# Minibinder against a bacterial polyketide cyclase/dehydrase and lipid transport protein

The binder covers a groove-like stretch of the target where helix surface, rich in greasy and aromatic side chains, lies beside an exposed strand edge. Charged residues are scattered around the rim. The target is a bacterial protein of the polyketide cyclase/dehydrase and lipid transport family. A structure prediction model generates every structure and binding outcome here; none is measured.

Target sequence: MGHIKYASDVGAPVEVAFTYTDNHLFVPDWMFGVSAFEPTGETEQGLGARYATTVRLAVWQTRLSCEITEYRRNAVIGYTLRGRLSGTLTLRFDPLGYGRSVLTSEADYSAPRGLFGRMCAGLVESAVRRALRRTESRLRREIEEFHGTDLVGRIA

Starting binder, 92 residues: EKYRFYLQIVVLNEEVSEEDIEELVRLAKEAKEKLKKAKSEEEAEKIVRELREEIERRLPHLEVLIMYKFEPSEKLPQRAVVTVNGKTIIVN

Predicted structure:
Amino acid sequence: MGHIKYASDVGAPVEVAFTYTDNHLFVPDWMFGVSAFEPTGETEQGLGARYATTVRLAVWQTRLSCEITEYRRNAVIGYTLRGRLSGTLTLRFDPLGYGRSVLTSEADYSAPRGLFGRMCAGLVESAVRRALRRTESRLRREIEEFHGTDLVGRIA
Amino acid sequence: EKYRFYLQIVVLNEEVSEEDIEELVRLAKEAKEKLKKAKSEEEAEKIVRELREEIERRLPHLEVLIMYKFEPSEKLPQRAVVTVNGKTIIVN
Repeated sequence: MGHIKYASDVGAPVEVAFTYTDNHLFVPDWMFGVSAFEPTGETEQGLGARYATTVRLAVWQTRLSCEITEYRRNAVIGYTLRGRLSGTLTLRFDPLGYGRSVLTSEADYSAPRGLFGRMCAGLVESAVRRALRRTESRLRREIEEFHGTDLVGRIA
Repeated sequence: EKYRFYLQIVVLNEEVSEEDIEELVRLAKEAKEKLKKAKSEEEAEKIVRELREEIERRLPHLEVLIMYKFEPSEKLPQRAVVTVNGKTIIVN
């Protein structure tokens, strides 16, 4: 099981950052490689909400089940991914003061196994790290734009 | 070219009166009805901006965030909601 953690400063209060992040309709705008994020159950938000998601890697794509398995308003959203790819993505929000917050992104993923898997472990870690960094960059940008206008809309 | 929308008003205040919630729902319903008739992204943005201004005018003590999408996508729910203390009210 591989583990990568990344933290950055966000120019918005925790409540604003969490509110933007908590809306599943906007997930494809910031989560790298995700082209669909659609509720599959009665609960569309919060602990236990489940989504069908489509993840793309170059020319390959797969559908995964995603569930919110950790949730505290204005503090944390944790996703568990199940399918041909498995792992967790946890987003934590901590106040920093002066209208700012810290966004912590934490990913756990299935490590490659066997001799071939060990030879590819560095490549997988690099790809996950790149994806997490792109996700954080996009999310931070979207949150800060949202904060600056108190409105968010998207032209498709 | 069928535009659909999603509109969410999130109230950040910890305590909100029932009267204020009712007024927000009323304002959201007016915006929802206009969005159902809107034919361009520019028109949708104007409707949402006017909604924000009206909330600021009538309910200046509330701190709100407005999120919306207006796009030609069959996956948008065609819905307006008001969220207070983590509880979501669907605007009918």

In the starting model, the binder's second strand (roughly residues 63 to 71) does most of the work. Ile66 and Tyr68 pair through their backbones with target Asp150 and Val152. Met67 reaches into a pocket formed by target Tyr20, Asn23, Phe26, Phe146 and Val152. Around this core, binder Arg52 pairs with target Asp150, Lys69 with Asp29, Lys75 with Glu38 and Arg79 with Glu44. Each mutant below is compared with the running best, which at first is this starting design.

## 1. Gln8Leu and Asn85Trp

Gln8, on the first strand, hydrogen-bonds to target Asn23. Asn85, in a loop, only grazes target Arg73. With Gln8Leu and Asn85Trp, this binder is predicted to grip the target far worse, and the running best stays. The model settles on no reliable placement, so new contacts cannot be read. Leucine cannot replace glutamine's side-chain hydrogen bond, which may contribute, but the two edits are not separated.

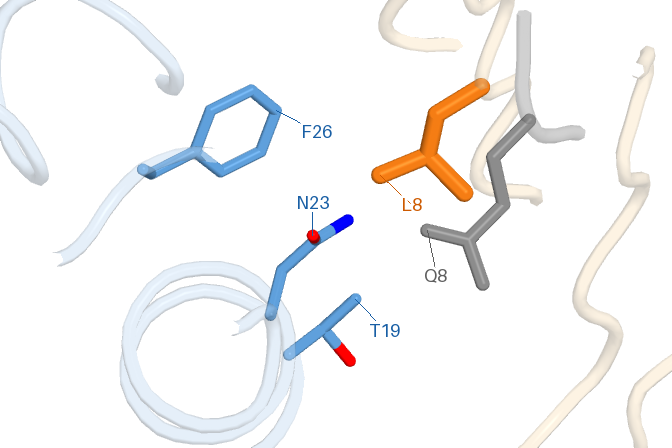
Gln8Leu near target Thr19, Asn23 and Phe26, with the old side chain gray, the new one orange and the target's residues blue. Throughout, dashed lines are the polar contacts of just the one model drawn; a bond that most other predictions lack is treated as absent in the text.

## 2. Gln8Glu and Met67Leu

Gln8 again starts with its hydrogen bond to target Asn23, and Met67 fills the pocket described above. When you put Gln8Glu and Met67Leu into the binder, predicted affinity for the target falls, so neither edit is kept. Glu8 still hydrogen-bonds to Asn23. Leu67 keeps Tyr20, Phe26 and Phe146 and adds Thr19, but loses Asn23 and Val152. The shorter reach of leucine is a plausible part of the cause.

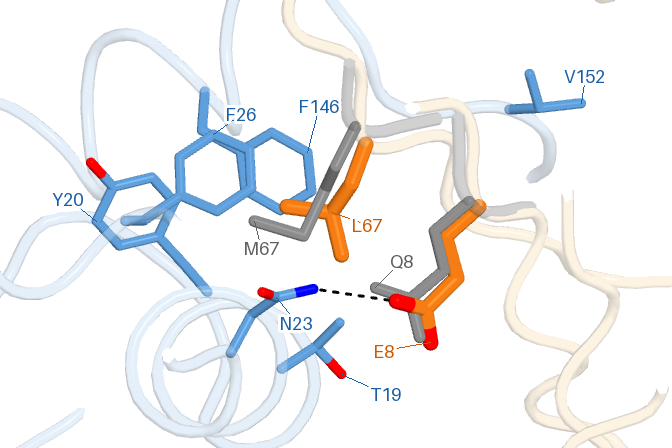
Met67Leu and Gln8Glu beside target Thr19, Tyr20, Asn23, Phe26, Phe146 and Val152.

## 3. Arg52Glu and Val64Ile

Arg52, on the second helix, forms a salt bridge with target Asp150, while Val64 on the second strand makes only slight contact with that residue. In terms of binding the target, Arg52Glu with Val64Ile presumably makes the binder inferior to the running best, which is unchanged. Glu52 now sits near Asp150 with the same negative charge, and Ile64 gains nothing notable. Swapping attraction for repulsion probably hurts, though the pair is tested together.

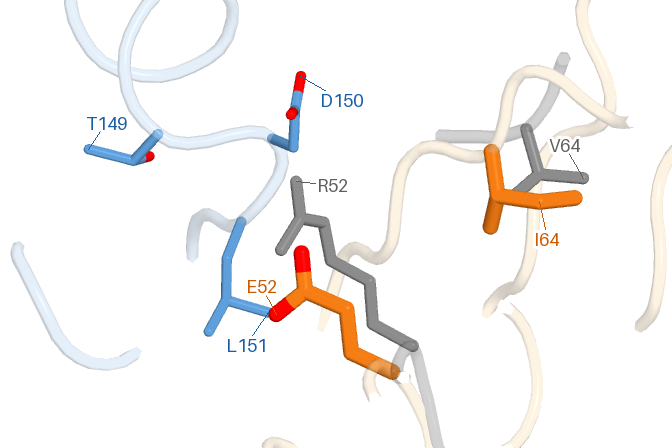
Arg52Glu and Val64Ile near target Thr149, Asp150 and Leu151.

## 4. Glu41Met and Tyr68Phe

Glu41, on the second helix, lies against target Ile155. Tyr68 covers Val152 and Gly153 and pairs with Val152 through its backbone. Put simply, Glu41Met and Tyr68Phe are predicted to make this binder stick to the target less tightly, and both are dropped. Met41 touches Gly153 as well as Ile155, and Phe68 still covers Val152 and Gly153, but the backbone pairing is no longer seen. That loss may matter; the contacts do not show which edit is responsible.

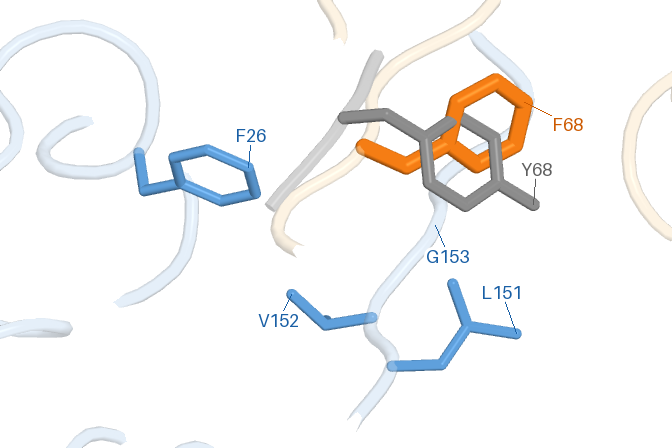
Tyr68Phe near target Phe26, Leu151, Val152 and Gly153.

## 5. Leu65Glu and Asn85Tyr

Leu65, on the second strand, nestles against target Val16, Thr19 and Phe146; Asn85 merely grazes Arg73. The binder with Leu65Glu and Asn85Tyr is predicted to underperform the running best, which remains in place. Glu65 gains hydrogen bonds to His147, yet lies close to the like-charged Asp150. Tyr85 finds no steady partner. The whole pose shifts, and Met67 loses Asn23 and Phe26. Negative charge beside Asp150 is a likely drawback.

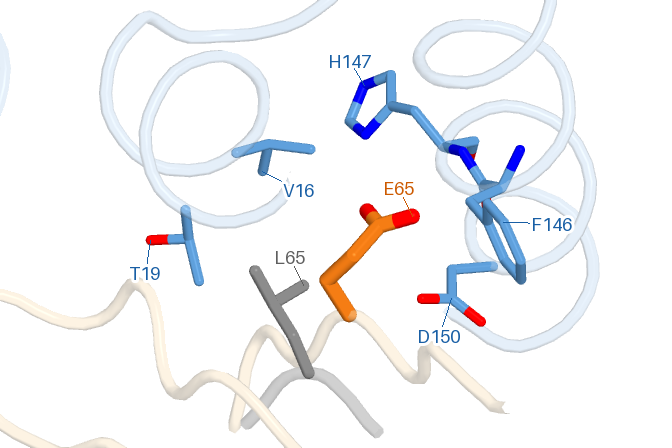
Leu65Glu among target Val16, Thr19, Phe146, His147 and Asp150.

## 6. Met67Gln

Met67 still fills its pocket of Tyr20, Asn23, Phe26, Phe146 and Val152. It is Met67Gln that is being evaluated, and the resulting binder is predicted to be a looser binder of the target than the running best, so methionine stays. Gln67 hydrogen-bonds to Asn23 but keeps only Phe26 and Phe146 of the greasy contacts, and Leu65 loses Thr19. As this edit stands alone, the result points to position 67 itself: one polar contact probably does not repay the lost hydrophobic ones.

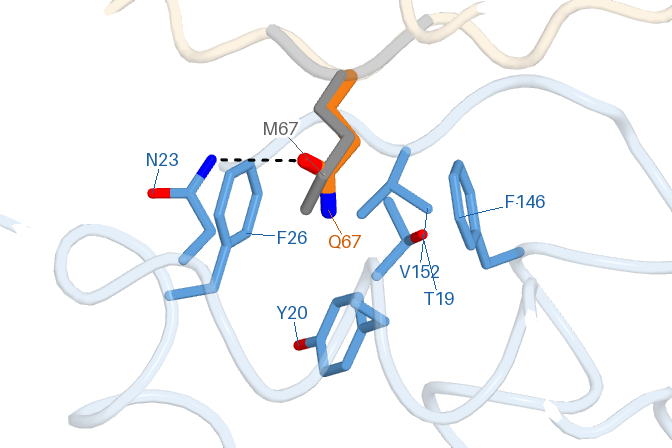
Met67Gln in the pocket of target Thr19, Tyr20, Asn23, Phe26, Phe146 and Val152.

## 7. Glu71Arg and Lys75Ile

Glu71, near the end of the second strand, rests on target Ala156. Lys75, in the following loop, forms a salt bridge with target Glu38. With Glu71Arg and Lys75Ile, this binder is predicted to grip the target worse, and the running best holds its place. Arg71 makes only slight contact with Asp29, and Ile75 grazes Glu38 without any charge pairing. Binder Glu63 gains a salt bridge with Arg154, evidently not enough to compensate. Losing the positive charge opposite Glu38 is one likely cost.

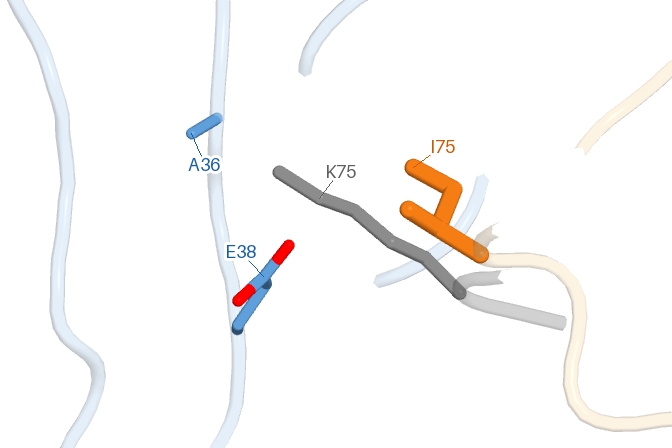
Lys75Ile near target Ala36 and Glu38.

## 8. Met67Ser and Glu71Trp

Met67 occupies the same pocket, and Glu71 the same spot against Ala156. When you put Met67Ser and Glu71Trp into the binder, predicted affinity for the target falls a long way, and the edits are discarded. No reliable placement emerges, so there are no new contacts to interpret. Serine is too small to fill methionine's space, a probable factor, but tryptophan's share is unknown.

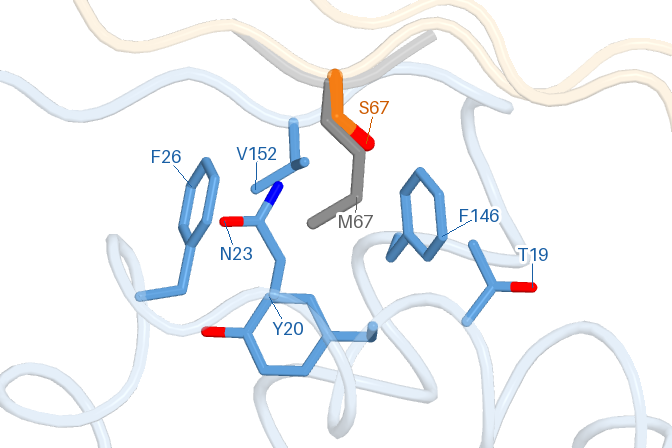
Met67Ser laid onto the earlier design's pose, with target Thr19, Tyr20, Asn23, Phe26, Phe146 and Val152.

## 9. Tyr68Glu

Tyr68 covers target Val152 and Gly153 and pairs with Val152 through its backbone. In terms of binding the target, Tyr68Glu presumably makes the binder inferior to the running best, and tyrosine is retained. Glu68 only grazes Phe26, and the backbone pairing disappears, although Arg52 now touches Asp150. With a single edit, the loss traces to this position. A charged side chain probably replaces tyrosine's broad aromatic contact poorly.

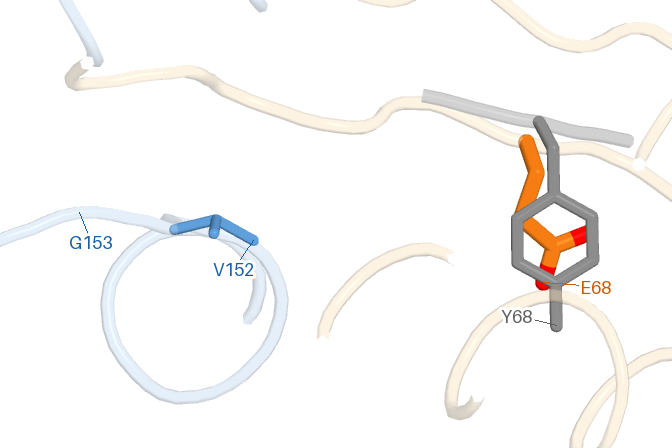
Tyr68Glu near target Val152 and Gly153.

## 10. Leu65Lys and Lys75Arg

Leu65 lies against target Val16, Thr19 and Phe146, and Lys75 holds its salt bridge with Glu38. Put simply, Leu65Lys and Lys75Arg are predicted to make this binder stick to the target more tightly, and the pair becomes the running best. Lys65 keeps Val16 and Phe146, hydrogen-bonds to the backbone of His147 and forms a salt bridge with Asp150. Arg75 keeps the pairing with Glu38. The new contacts are all at position 65, where positive charge suits Asp150, though the edits are not tested apart.

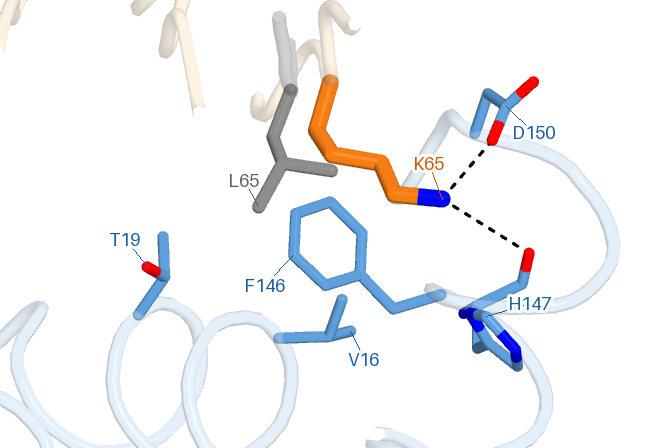
Leu65Lys among target Val16, Thr19, Phe146, His147 and Asp150.

## 11. Arg52Tyr and Tyr68Asn

In the new running best, Arg52 hydrogen-bonds to the backbone of target Thr149. Tyr68 covers Leu151, Val152 and Gly153, with its backbone paired to Val152. The binder with Arg52Tyr and Tyr68Asn is predicted to underperform the running best, so both edits are left out. Tyr52 hydrogen-bonds to Asp150 and touches Leu151. Asn68 keeps the backbone pairing but loses its side-chain contacts, and Val48 lets go of Leu151. The smaller, polar asparagine likely covers too little surface.

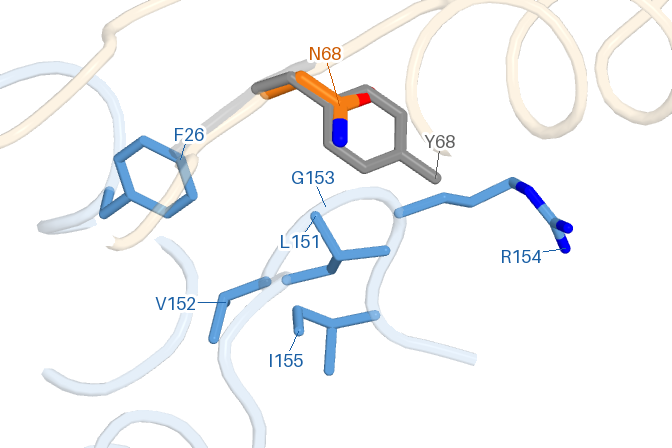
Tyr68Asn near target Phe26, Leu151, Val152, Gly153, Arg154 and Ile155.

## 12. Leu12Phe

Leu12, in the loop after the first strand, makes only light contact with target Glu15, Val16 and Thr19. It is Leu12Phe that is being evaluated, and the resulting binder is predicted to be a tighter binder of the target than the running best, whose place it takes. Phe12 presses firmly on the same three residues, and Lys69 gains a hydrogen bond to the backbone of Leu25. The larger aromatic ring probably covers more of the helix, and no other edit shares the credit.

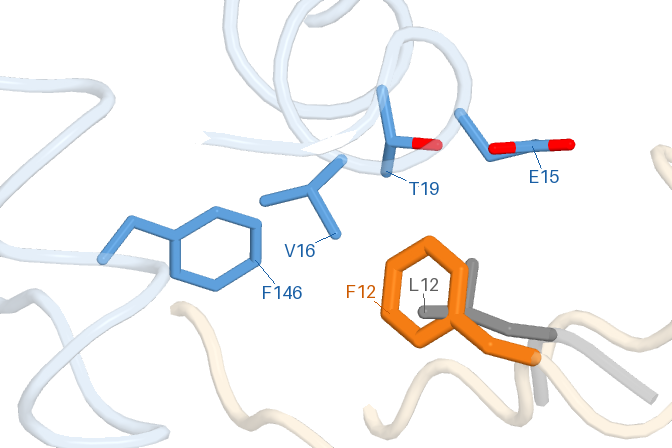
Leu12Phe near target Glu15, Val16, Thr19 and Phe146.

## 13. Glu56Arg and Phe70Trp

Glu56, on the second helix, has no steady contact with the target. Phe70, on the second strand, only grazes Arg154 and Ile155. With Glu56Arg and Phe70Trp, this binder is predicted to grip the target better, and both edits are carried forward. Arg56 forms a salt bridge with Asp150. Trp70 covers Ile155, and its backbone pairs with Arg154 and Ala156. Tyr3 also reaches the backbone of Ala156, and Phe12 reaches Phe146. Added charge pairing and aromatic surface both look helpful, but their shares are unknown.

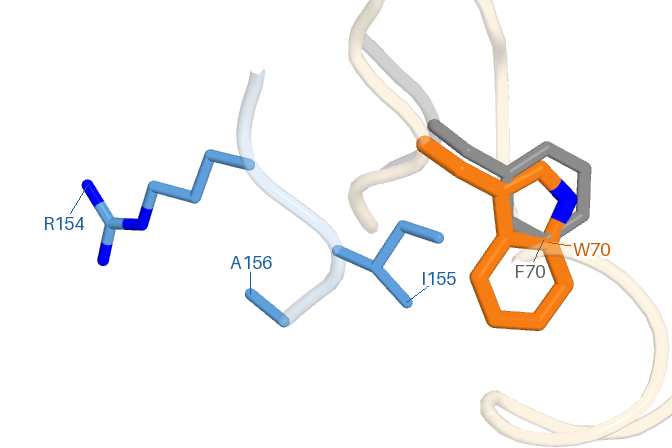
Phe70Trp near target Arg154, Ile155 and Ala156.

## 14. Phe12Arg and Lys65Met

Phe12 now covers target Glu15, Val16, Thr19 and Phe146. Lys65 touches Val16, Phe146 and His147, hydrogen-bonds to the backbone of His147 and forms a salt bridge with Asp150. When you put Phe12Arg and Lys65Met into the binder, predicted affinity for the target drops sharply, and the running best stands. Arg12 gains a salt bridge with Glu15 but loses Thr19 and Phe146. Met65 still touches Val16, Phe146 and Asp150, without the polar links. Losing aromatic cover and a positive charge together is a likely explanation.

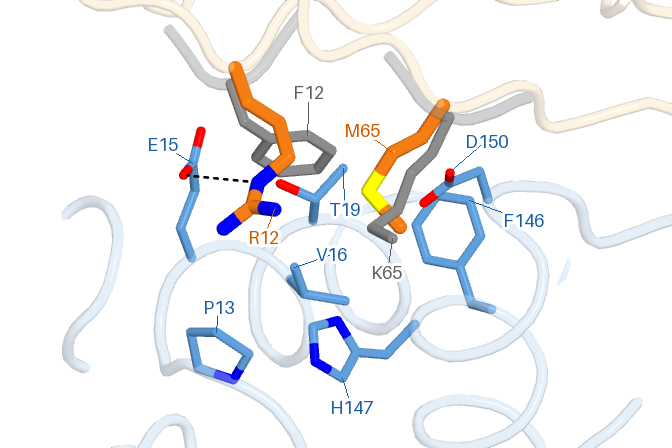
Lys65Met and Phe12Arg near target Pro13, Glu15, Val16, Thr19, Phe146, His147 and Asp150.

## 15. Lys65Met and Met67Leu

Lys65 has the same links to His147 and Asp150, and Met67 fills its usual pocket. In terms of binding the target, Lys65Met with Met67Leu presumably makes the binder far inferior to the running best, which is kept. Met65 touches only Val16 and Thr19, while Leu67 loses Asn23 and Val152. The pose shifts, and contacts from Tyr3, Phe12 and Glu41 are lost. The missing charge pairing at position 65 probably contributes, but the edits cannot be separated.

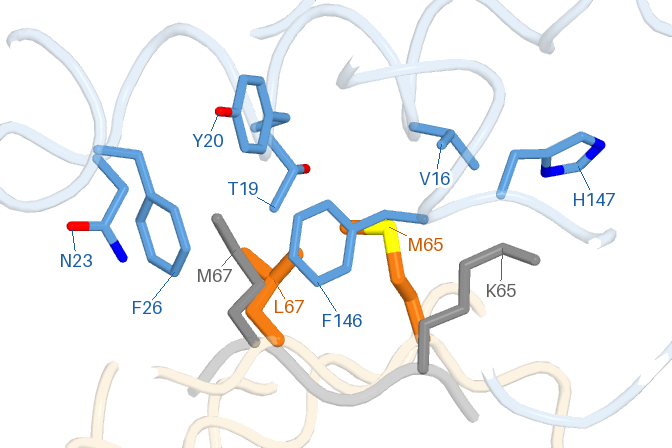
Met67Leu and Lys65Met near target Val16, Thr19, Tyr20, Asn23, Phe26, Phe146 and His147.

## 16. Arg56Glu and Lys69Pro

Arg56 holds its salt bridge with target Asp150. Lys69 touches Phe26, pairs with Asp29 and hydrogen-bonds to the backbone of Leu25. Put simply, Arg56Glu and Lys69Pro are predicted to make this binder stick to the target much less tightly, and neither is adopted. Glu56 only grazes Val152, and Pro69 keeps Phe26 alone. The pose shifts, with further losses at Tyr3, Glu41 and Glu45. Two salt bridges vanish at once, a probable reason for the size of the drop.

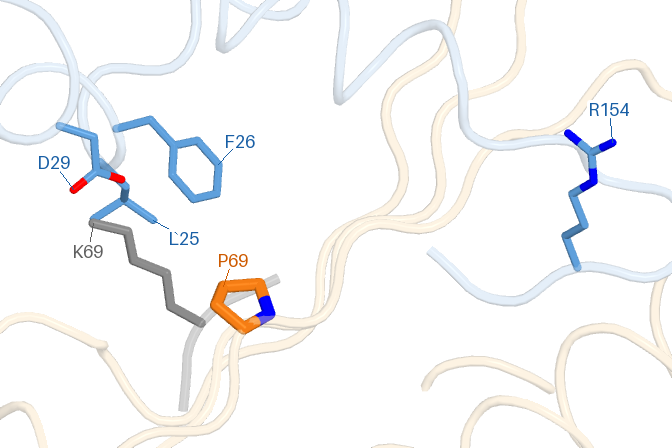
Lys69Pro near target Leu25, Phe26, Asp29 and Arg154.

## The overall best

The best design is the mutant from section 13. It carries Leu12Phe, Glu56Arg, Leu65Lys, Phe70Trp and Lys75Arg, and is predicted to bind far better than the starting design.

Final binder: EKYRFYLQIVVFNEEVSEEDIEELVRLAKEAKEKLKKAKSEEEAEKIVRELREEIRRRLPHLEVKIMYKWEPSERLPQRAVVTVNGKTIIVN

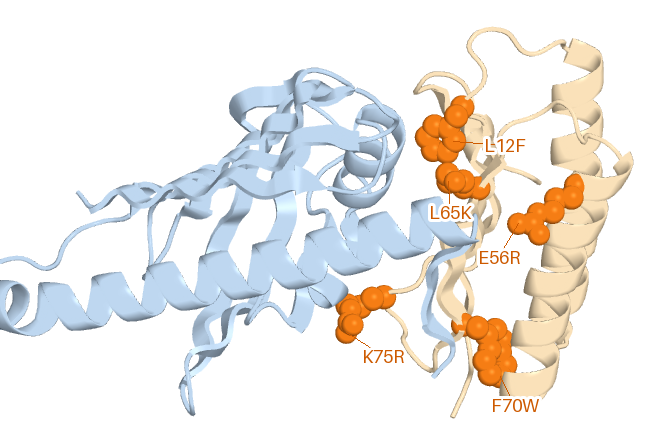
The whole final complex, with the target pale blue, the binder pale orange and the side chains that differ from the start shown as orange spheres.

## What this target wants from a binder

The predictions favor a binder whose second strand lies along target residues 150 to 156, with side chains matched to what each one faces.

Position 67 calls for a long, greasy side chain. Methionine outlasts leucine, glutamine and serine there, although only glutamine is tested alone. Position 68 favors tyrosine: glutamate alone is worse, and phenylalanine and asparagine are worse in pairs. At position 12, a large aromatic is favored over leucine, and arginine appears only in a much weaker pair.

Around target Asp150, positive charge is the safer choice. Lysine at 65 and arginine at 56 both arrive in improved pairs, while glutamate at 52, 56 or 65 appears only in weaker ones. Near target Glu38, lysine or arginine at 75 keeps a salt bridge that isoleucine cannot form. Lysine at 69, facing Asp29, also looks worth keeping, and tryptophan at 70 belongs to an improved pair.

What to avoid is small or polar replacements in the Met67 pocket, negative charge near Asp150, and trading broad contact for a single polar link. Where edits came together, these remain leanings, and testing them one at a time would sharpen them.